# Reading a nanobody interface on bacterial riboflavin synthase, edit by edit

The target is riboflavin synthase from bacteria, and the binder is a nanobody. Residues are numbered sequentially along each chain as shown.

Target sequence: MFTGIIEKVGKINSIEANRFVISHDFEESFELGESIALNGMCATVVEFSSNDISVDIIQESRKLTTFGTAQPRDLVNLERAAKIGHRNSGHNVTGHIDEVGEIIKLEWIEDFWLVRVKINPLHRAWLVHKGSVALEGISLTVSGVSDLKANDAWFEVSIIPHTWEHTTLKTRAVGDKVNVEFDILGKYALNQV

Starting binder sequence: QVQLVESGGGLVQAGGSLRLSCAASGYTLSTHAMGWYRQAPGKERELVAGIRRTGDILYYADSVKGRFTISRDNAKNTVYLQMNSLKPEDTAVYYCAAPGPDNPYGLYWGQGTQVTVSS

Predicted structure:
């Protein structure tokens, strides 16, 4: 279980077959088998040091996430699995990516960044205005959505400077692919309307 | 050569049941969400039910909640729509849909199957 609050930003040092080696600067040591979210995708730590972790990302997960096109030197949002009793300031994030979206708009608007993400129309049915979504593992509030019947489906999020500066979002541009996980709990609560 | 083929439609009396099937070929359903849409005469096509690749329910329209059940069988590469307690207003052409292999932001459609519910 994750919260969508990014703890660190790492970098992909190497990719060999399915093995990804990712840098980190966490002070607390890892354990073998520990869960970590990588750009919002849940992965299992199979090797670690004070400076890096190794995970195996199988072909199915690479096809379903941005890790299918990831390259060495790419930055990665990191979140370690939530501890029992820890405060959740985000929302419930499973680490199972629903689709790879595409950034189609990115603007600074007075005091926040507006990011519009193109998604499949089927998944649009799961979104509600002011609900939660995880974008690259980042828990965000939906500030806009396309018409439910529109063929060109999208959602927007408004991102405060702190989140922009402390995640991989500051390195993104229009056309970039991003991992998206929709909030099933938020949909349940809001669909009562 | 991607194809989605619906079957199981027909004429049924109100209160009856039908089970629609959507068989996929050239396309692996286990890696994608799937949906059933319908289009009644004179109306726009609407999403009726959706199912996540993991089998979790993505969506039911309010008009069908409690009566329709979407399910998937990944071994048979098939998605189902069980329709119970059918009403005349359920009369429509039913389509299955999935994200397209060449355009993940668009929908790939089957040919549709007619469901007609008589009073």
């Amino acid at each position: 279980m994750f919260t969508g609050i990014i703890e660190k930003v790492g970098k992909i040092n190497s990719i060999e077959a399915n093995r990804f080696v990712i840098s980190h600067d966490f002070e607390e040591s890892f354990e073998l088998g520990e869960s970590i979210a990588l750009n919002g995708m849940c992965a299992t730590v199979v090797e670690f040091s004070s400076n890096d972790i190794s995970v195996d990302i199988i072909q199915e997960s690479r096809k379903l996430t941005t890790f299918g096109t990831a390259q060495p030197r790419d930055l990665v949002n990191l979140e370690r699995a939530a501890k029992i009793g820890h405060r959740n300031s985000g929302h419930n994030v499973t680490g199972h990516i629903d689709e790879v979206g595409e950034i189609i708009k990115l603007e600074w608007i007075e005091d926040f960044w507006l990011v519009r993400v193109k998604i499949n129309p089927l998944h649009r049915a799961w979104l509600v205005h002011k609900g939660s979504v995880a974008l690259e593992g980042i828990s965000l509030t939906v500030s806009g959505v396309s018409d439910l019947k529109a063929n060109d489906a999208w959602f927007e999020v408004s991102i405060i400077p702190h989140t922009w500066e402390h995640t991989t979002l500051k390195t993104r541009a229009v056309g970039d692919k991003v991992n998206v996980e929709f909030d099933i709990l938020g949909k349940y609560a809001l669909n009562q309307v | 050569q991607v194809q989605l083929v619906e079957s199981g439609g027909g004429l049924v009396q109100a209160g009856g049941s039908l089970r629609l099937s959507c068989a996929a070929s050239g396309y692996t359903l286990s890696t994608h969400a799937m949906g059933w849409y319908r289009q009644a005469p004179g109306k726009e096509r609407e999403l009726v039910a959706g199912i996540r690749r993991t089998g979790d329910i993505l969506y039911y329209a309010d008009s069908v909640k409690g009566r329709f059940t979407i399910s998937r069988d990944n071994a048979k590469n098939t998605v189902y729509l069980q329709m119970n307690s059918l009403k005349p207003e359920d009369t429509a052409v039913y389509y299955c849909a999935a994200p397209g292999p060449d355009n993940p932001y668009g929908l790939y459609w089957g040919q549709g199957t007619q469901v007609t519910v008589s009073s």

All structures here are computed, and so is every verdict on binding; none of it has been measured.

## 1. Ala33Leu, in CDR1

Claim: the Ala33Leu design is a better binder than the current lead, which here is the starting design. Agree or disagree?

Prediction: Disagree; it is predicted to bind far worse. Ala33 of the binder packs on the target's Leu122 and His123. With Leu33, the modelling finds no placement of the binder that can be trusted, so no new contacts can be read. Leucine is nonpolar, as this spot would seem to like, but it is much larger than alanine and may be too big for the space. The starting design remains the lead.

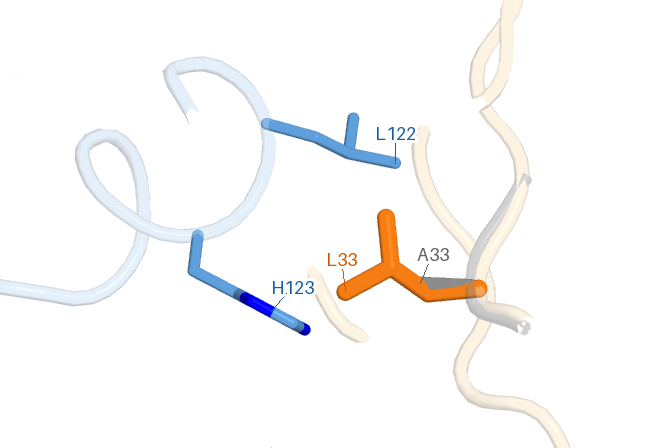
Close-up of Ala33Leu laid onto the earlier design's pose, with the old side chain gray, the new one orange, and the target's Leu122 and His123 blue. The close-ups each come from a single predicted structure, whose polar contacts are dashed; a bond that most other predictions lack is treated as absent in the text.

## 2. Pro99Leu, in CDR3

Is Pro99Leu expected to increase the affinity of the binder for the target?

Prediction: No; a large decrease is expected. Pro99 sits against the target's Asn120. Once it becomes leucine, the predicted complex loses its definition, and no dependable contact remains to compare. One plausible reason is that proline stiffens the loop and leucine does not. The lead is unchanged.

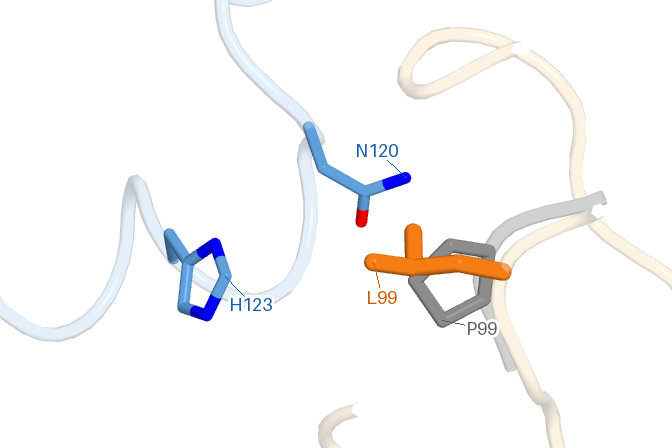
Close-up of Pro99Leu laid onto the earlier design's pose, with the target's Asn120 and His123.

## 3. Leu58Lys, in CDR2

Give a verdict on Leu58Lys: tighter, looser, or same binding?

Prediction: Tighter, by a plain margin. The local contacts alone would not suggest it. Leu58 packs on the target's Leu122 and His123, whereas Lys58 makes only slight contact with Trp126 and Asn191. The gains appear at neighboring binder residues: Arg52 now hydrogen-bonds through its side chain to the backbone of the target's Phe182, and Tyr59 packs on Trp126. Those new contacts may outweigh the lost packing, though the model does not prove that they do. Lys58 is carried forward in the new lead.

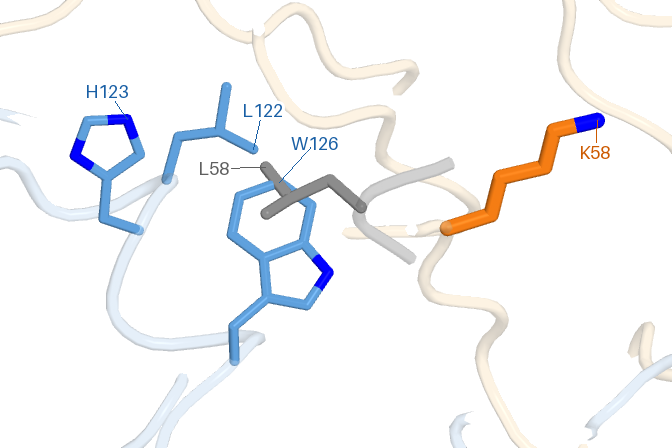
Close-up of Leu58Lys, with the target's Leu122, His123 and Trp126.

## 4. Tyr105Asn, in CDR3

Claim: the Tyr105Asn design is a better binder than the current lead. Agree or disagree?

Prediction: Disagree; it is predicted to bind far worse. The side chain of Tyr105 hydrogen-bonds to the backbone of the target's Val100 and packs on Gly101, Glu102, Lys118 and Ile119. Asn105 keeps only the packing on Lys118 and Ile119. Asparagine is polar but small and has no aromatic ring, so it probably cannot cover the same surface. The lead keeps Tyr105.

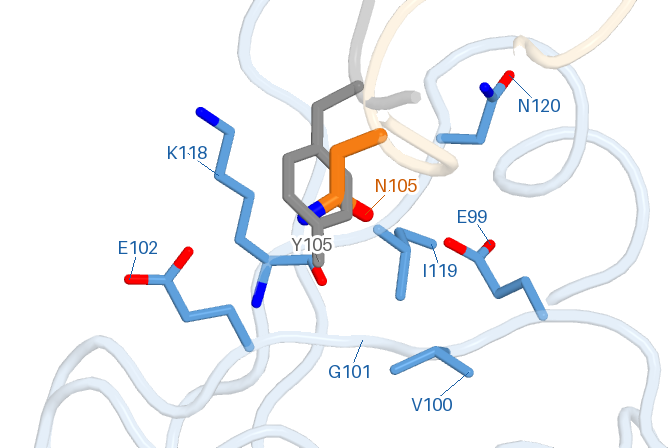
Close-up of Tyr105Asn, with the target's Glu99, Val100, Gly101, Glu102, Lys118, Ile119 and Asn120.

## 5. Pro99Gln, in CDR3

Is Pro99Gln expected to increase the affinity of the binder for the target?

Prediction: No; a decrease is expected. The contacts do not explain it. Gln99 still packs on the target's Asn120, as Pro99 does. Elsewhere on the binder, Tyr37 and Leu107 gain packing on Leu122 and Ile57 gains packing on Trp126, while Leu47 gives up its contact with Leu122. As with leucine at this position, the loss of proline's stiffness is a possible cause. Pro99 stays in the lead.

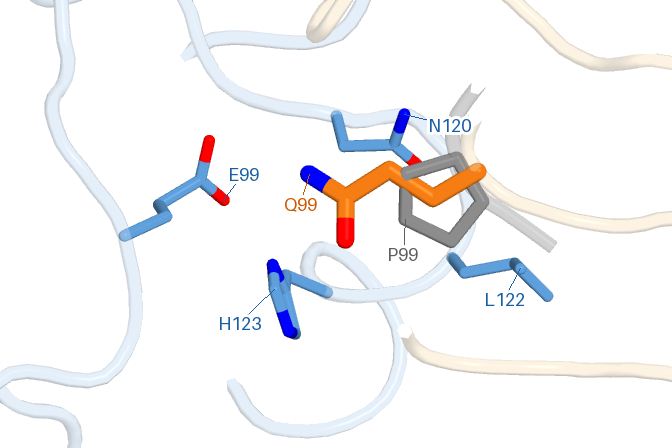
Close-up of Pro99Gln, with the target's Glu99, Asn120, Leu122 and His123.

## 6. Leu107Phe, in CDR3

Give a verdict on Leu107Phe: tighter, looser, or same binding?

Prediction: Looser, by a large margin. Leu107 packs on the target's Pro121. With Phe107 the model offers no reliable docked arrangement, so the new side chain's contacts are unknown. Both residues are nonpolar, which makes size and shape the likelier problem: the aromatic ring is bulkier than leucine's side chain. The lead does not change.

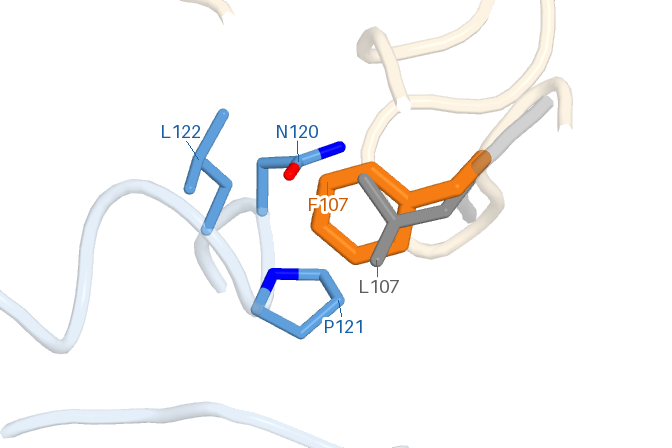
Close-up of Leu107Phe laid onto the earlier design's pose, with the target's Asn120, Pro121 and Leu122.

## 7. Arg52Asn, in CDR2

Claim: the Arg52Asn design is a better binder than the current lead. Agree or disagree?

Prediction: Disagree; it is predicted to bind far worse. In the lead, Arg52 forms a salt bridge with the target's Asp98, packs on Trp126 and Phe182, and hydrogen-bonds to the backbone of Phe182 and Asp183. Asn52 keeps only the packing on Trp126. Asparagine is shorter and uncharged, so it cannot replace the salt bridge, and this loss probably matters most. Some small shifts in packing nearby do not make up for it. Arg52 stays.

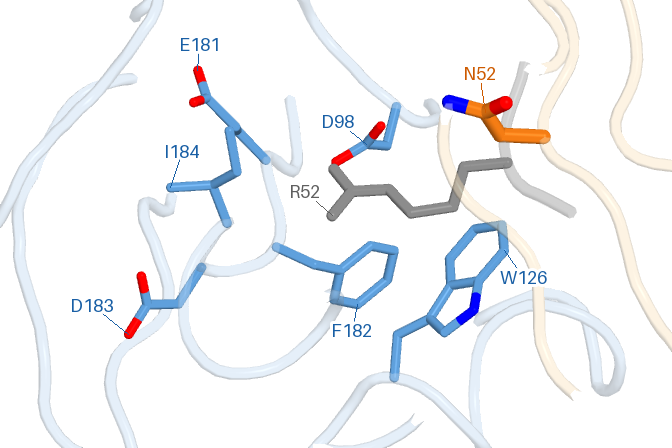
Close-up of Arg52Asn, with the target's Asp98, Trp126, Glu181, Phe182, Asp183 and Ile184.

## 8. Arg52His, in CDR2

Is Arg52His expected to increase the affinity of the binder for the target?

Prediction: No; a large decrease is expected. His52 holds on to more than asparagine does at this position: it hydrogen-bonds to the target's Asp98 and packs on Trp126. It still loses the salt bridge and every contact with Phe182 and Asp183. Histidine is shorter than arginine and less reliably charged, which suggests that a partial substitute is not enough here. In addition, Tyr59 no longer packs on Trp126. The lead keeps its arginine.

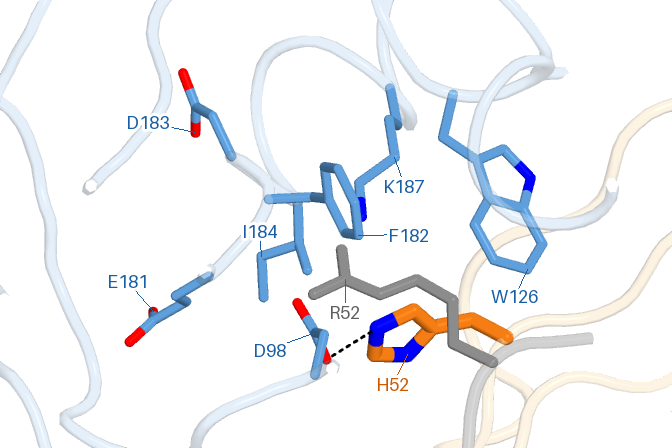
Close-up of Arg52His, with the target's Asp98, Trp126, Glu181, Phe182, Asp183, Ile184 and Lys187.

## 9. Tyr59Trp, in CDR2

Give a verdict on Tyr59Trp: tighter, looser, or same binding?

Prediction: Looser, by a plain margin, even though the new residue touches more of the target. Tyr59 packs on Ala125 and Trp126. Trp59 keeps both, adds packing on Leu148 and Leu190, and hydrogen-bonds to the backbone of Ala125. The contacts therefore do not account for the result. Perhaps the larger ring system fits at some cost that a contact list cannot show. Tyr59 is retained.

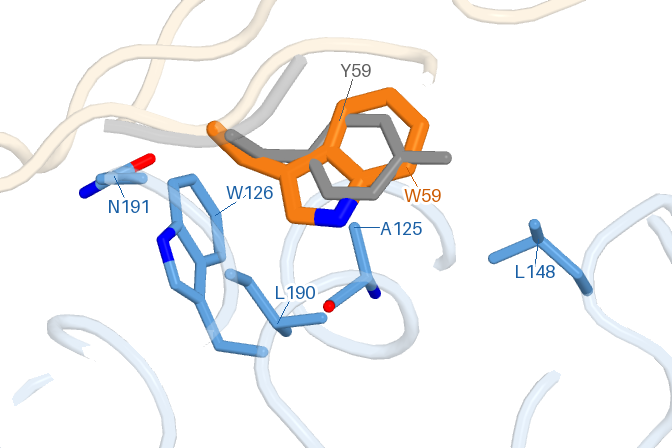
Close-up of Tyr59Trp, with the target's Ala125, Trp126, Leu148, Leu190 and Asn191.

## 10. Tyr59Ser, in CDR2

Claim: the Tyr59Ser design is a better binder than the current lead. Agree or disagree?

Prediction: Disagree; it is predicted to bind worse. This edit goes the other way in size. Ser59 still packs on the target's Trp126 but loses Ala125. Serine is small and has no ring, so it likely leaves much of the surface that tyrosine covers without a partner. The lead again keeps Tyr59.

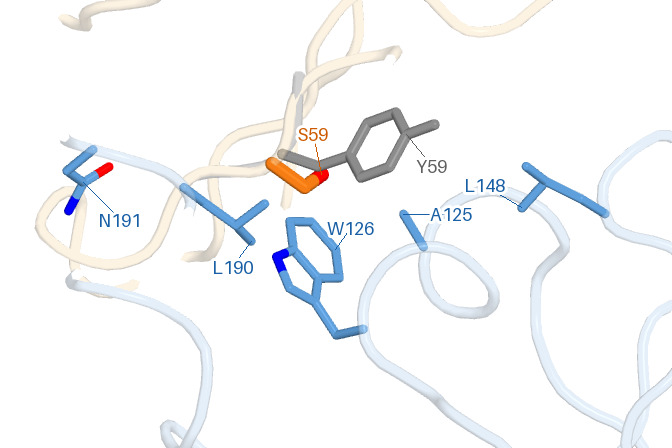
Close-up of Tyr59Ser, with the target's Ala125, Trp126, Leu148, Leu190 and Asn191.

## 11. Thr31Leu, in CDR1

Is Thr31Leu expected to increase the affinity of the binder for the target?

Prediction: Yes, a plain increase is expected. Thr31 lies at the edge of the contact, only just reaching the target's Glu60 and Leu64. Leu31 packs firmly on Glu60. Leucine has a larger nonpolar side chain than threonine, which probably gives this thinly covered edge more to pack with. Leu31 joins Lys58 in the new lead.

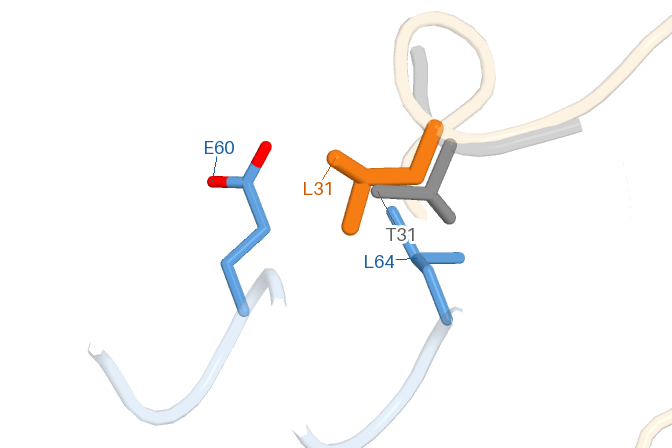
Close-up of Thr31Leu, with the target's Glu60 and Leu64.

## 12. Gly106Pro, in CDR3

Give a verdict on Gly106Pro: tighter, looser, or same binding?

Prediction: Looser, by a large margin. Gly106 contributes through its backbone, which hydrogen-bonds to the target's Asn120. With Pro106, no credible pose emerges from the modelling. Glycine is the most flexible residue and proline the most rigid, so the loop may no longer be able to take the shape it needs. Gly106 remains in the lead.

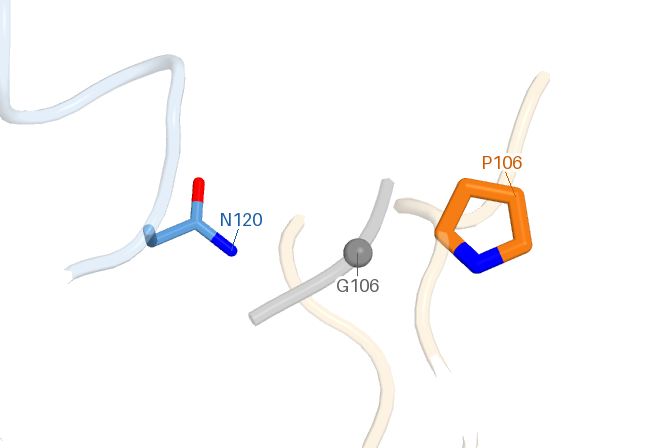
Close-up of Gly106Pro laid onto the earlier design's pose, with the target's Asn120.

## 13. Pro104Tyr, in CDR3

Claim: the Pro104Tyr design is a better binder than the current lead. Agree or disagree?

Prediction: Disagree; it is predicted to bind far worse. Pro104 makes a backbone hydrogen bond to the target's Asn120. Tyr104 keeps that bond and also packs on Val100 and Lys177, so the contacts give no reason for such a large drop. A bulky, less rigid residue may disturb the loop, but that is only a guess. The lead holds on to Pro104.

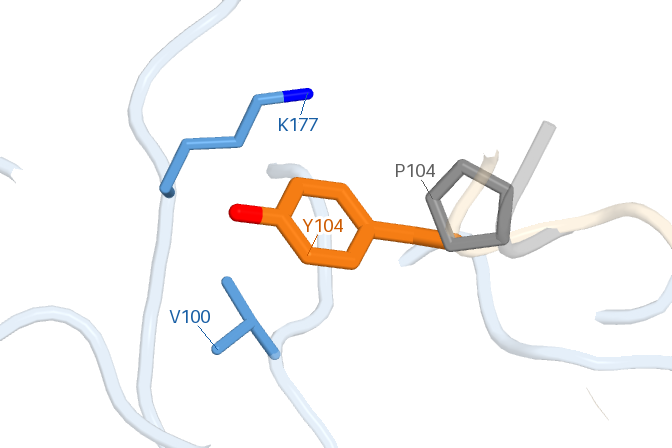
Close-up of Pro104Tyr, with the target's Val100 and Lys177.

## 14. Thr54Ala, in CDR2

Is Thr54Ala expected to increase the affinity of the binder for the target?

Prediction: No; no real change is expected. Thr54 only brushes the target's His96 and Asp98, and Ala54 has no lasting contact with the target at all. Removing a side chain that does so little would be expected to cost little. With no gain to keep, the lead retains Thr54.

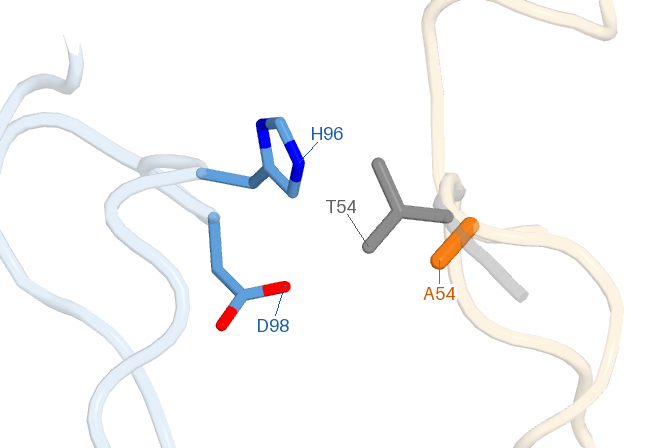
Close-up of Thr54Ala, with the target's His96 and Asp98.

## 15. Gly35Phe, in CDR1

Give a verdict on Gly35Phe: tighter, looser, or same binding?

Prediction: Looser, by a large margin. Gly35 has no side chain and makes only marginal contact with the target's Leu122. Phe35 leaves the model without a convincing way to dock the binder. A large aromatic ring where there was only a hydrogen atom probably does not fit. Gly35 stays in the lead.

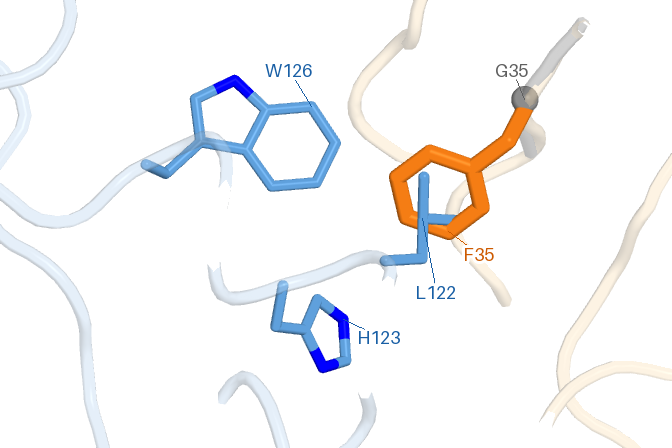
Close-up of Gly35Phe laid onto the earlier design's pose, with the target's Leu122, His123 and Trp126.

## 16. Tyr105Ser, in CDR3

Claim: the Tyr105Ser design is a better binder than the current lead. Agree or disagree?

Prediction: Disagree; it is predicted to bind far worse. Ser105 loses the hydrogen bond to the backbone of the target's Val100 and all of tyrosine's packing, leaving faint contact with Pro121 and Asn151. The binder's Pro104 also loses its backbone hydrogen bond to Asn120, while Pro99 gains packing on Leu122. Like asparagine at this position, serine is probably too small to do tyrosine's work. The lead is unaltered.

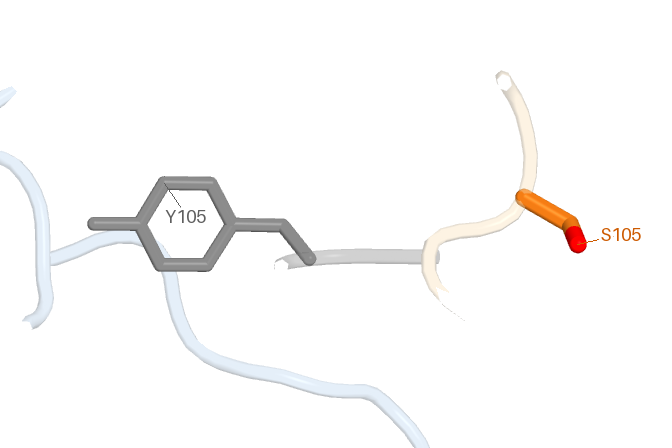
Close-up of Tyr105Ser, with the old binder laid onto the new pose; no target residue is close enough to be drawn.

## 17. Ala33Val, in CDR1

Is Ala33Val expected to increase the affinity of the binder for the target?

Prediction: Yes, a plain increase is expected. Ala33 packs on the target's Leu122 and Trp126; Val33 keeps both and adds His123. Around it, Tyr37 and Leu107 gain packing on Leu122 and Ile57 gains packing on Trp126, while Leu47 loses Leu122. Valine is slightly larger than alanine and still nonpolar, so it probably fills the space better without the bulk of leucine. Val33 is carried forward with Lys58 and Leu31.

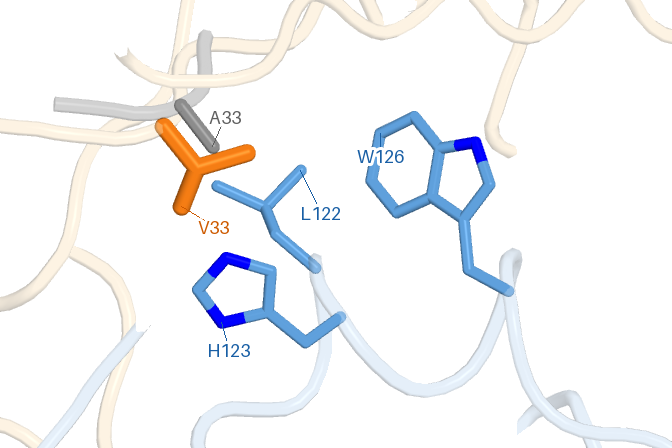
Close-up of Ala33Val, with the target's Leu122, His123 and Trp126.

## The best design

The best design overall carries Thr31Leu + Ala33Val + Leu58Lys, and it is predicted to bind far better than the starting design.

Best binder sequence: QVQLVESGGGLVQAGGSLRLSCAASGYTLSLHVMGWYRQAPGKERELVAGIRRTGDIKYYADSVKGRFTISRDNAKNTVYLQMNSLKPEDTAVYYCAAPGPDNPYGLYWGQGTQVTVSS

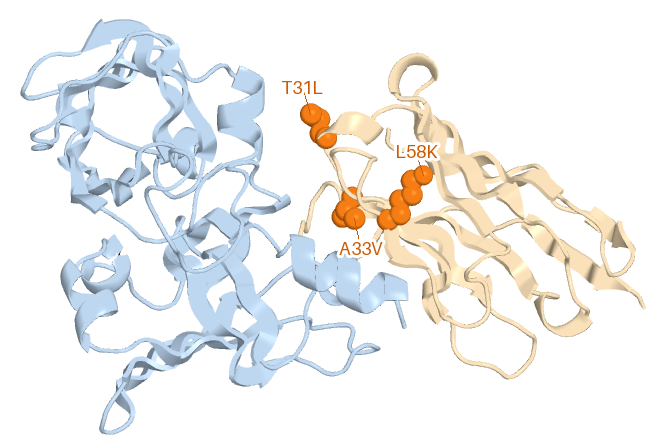
The whole complex, with the target pale blue, the binder pale orange, and the side chains that differ from the start shown as orange spheres.

## What this target wants from a binder

The predictions favor a long, positively charged side chain at position 52. Arginine reaches the target's Asp98, Trp126 and Phe182 together, and neither asparagine nor histidine replaces it.

At position 105 they favor tyrosine, which combines a hydrogen bond to the backbone of Val100 with broad packing. The small polar residues tried there, asparagine and serine, both fare far worse. Tyrosine is also the best of the three residues tried at position 59, against Ala125 and Trp126: serine covers less, and tryptophan is predicted to be worse despite its extra contacts.

Near Leu122, His123 and Trp126, position 33 favors a modest nonpolar side chain. Valine improves on alanine, while leucine, tried in the starting design, does far worse. Glycine is favored over phenylalanine at 35, and leucine over phenylalanine at 107. At the edge, by Glu60 and Leu64, position 31 gains from leucine.

The CDR3 loop facing Asn120 seems to depend on its shape. Keep Pro99, Pro104 and Gly106, since every replacement tried at these positions is predicted to weaken binding, even where the contact with Asn120 survives.

Lysine is favored over leucine at position 58, but its own contacts are slight and the reason remains uncertain. Position 54 appears tolerant, at least of alanine.

Above all, avoid adding bulk simply to touch more of the target. In these predictions, a longer list of contacts does not guarantee a better binder.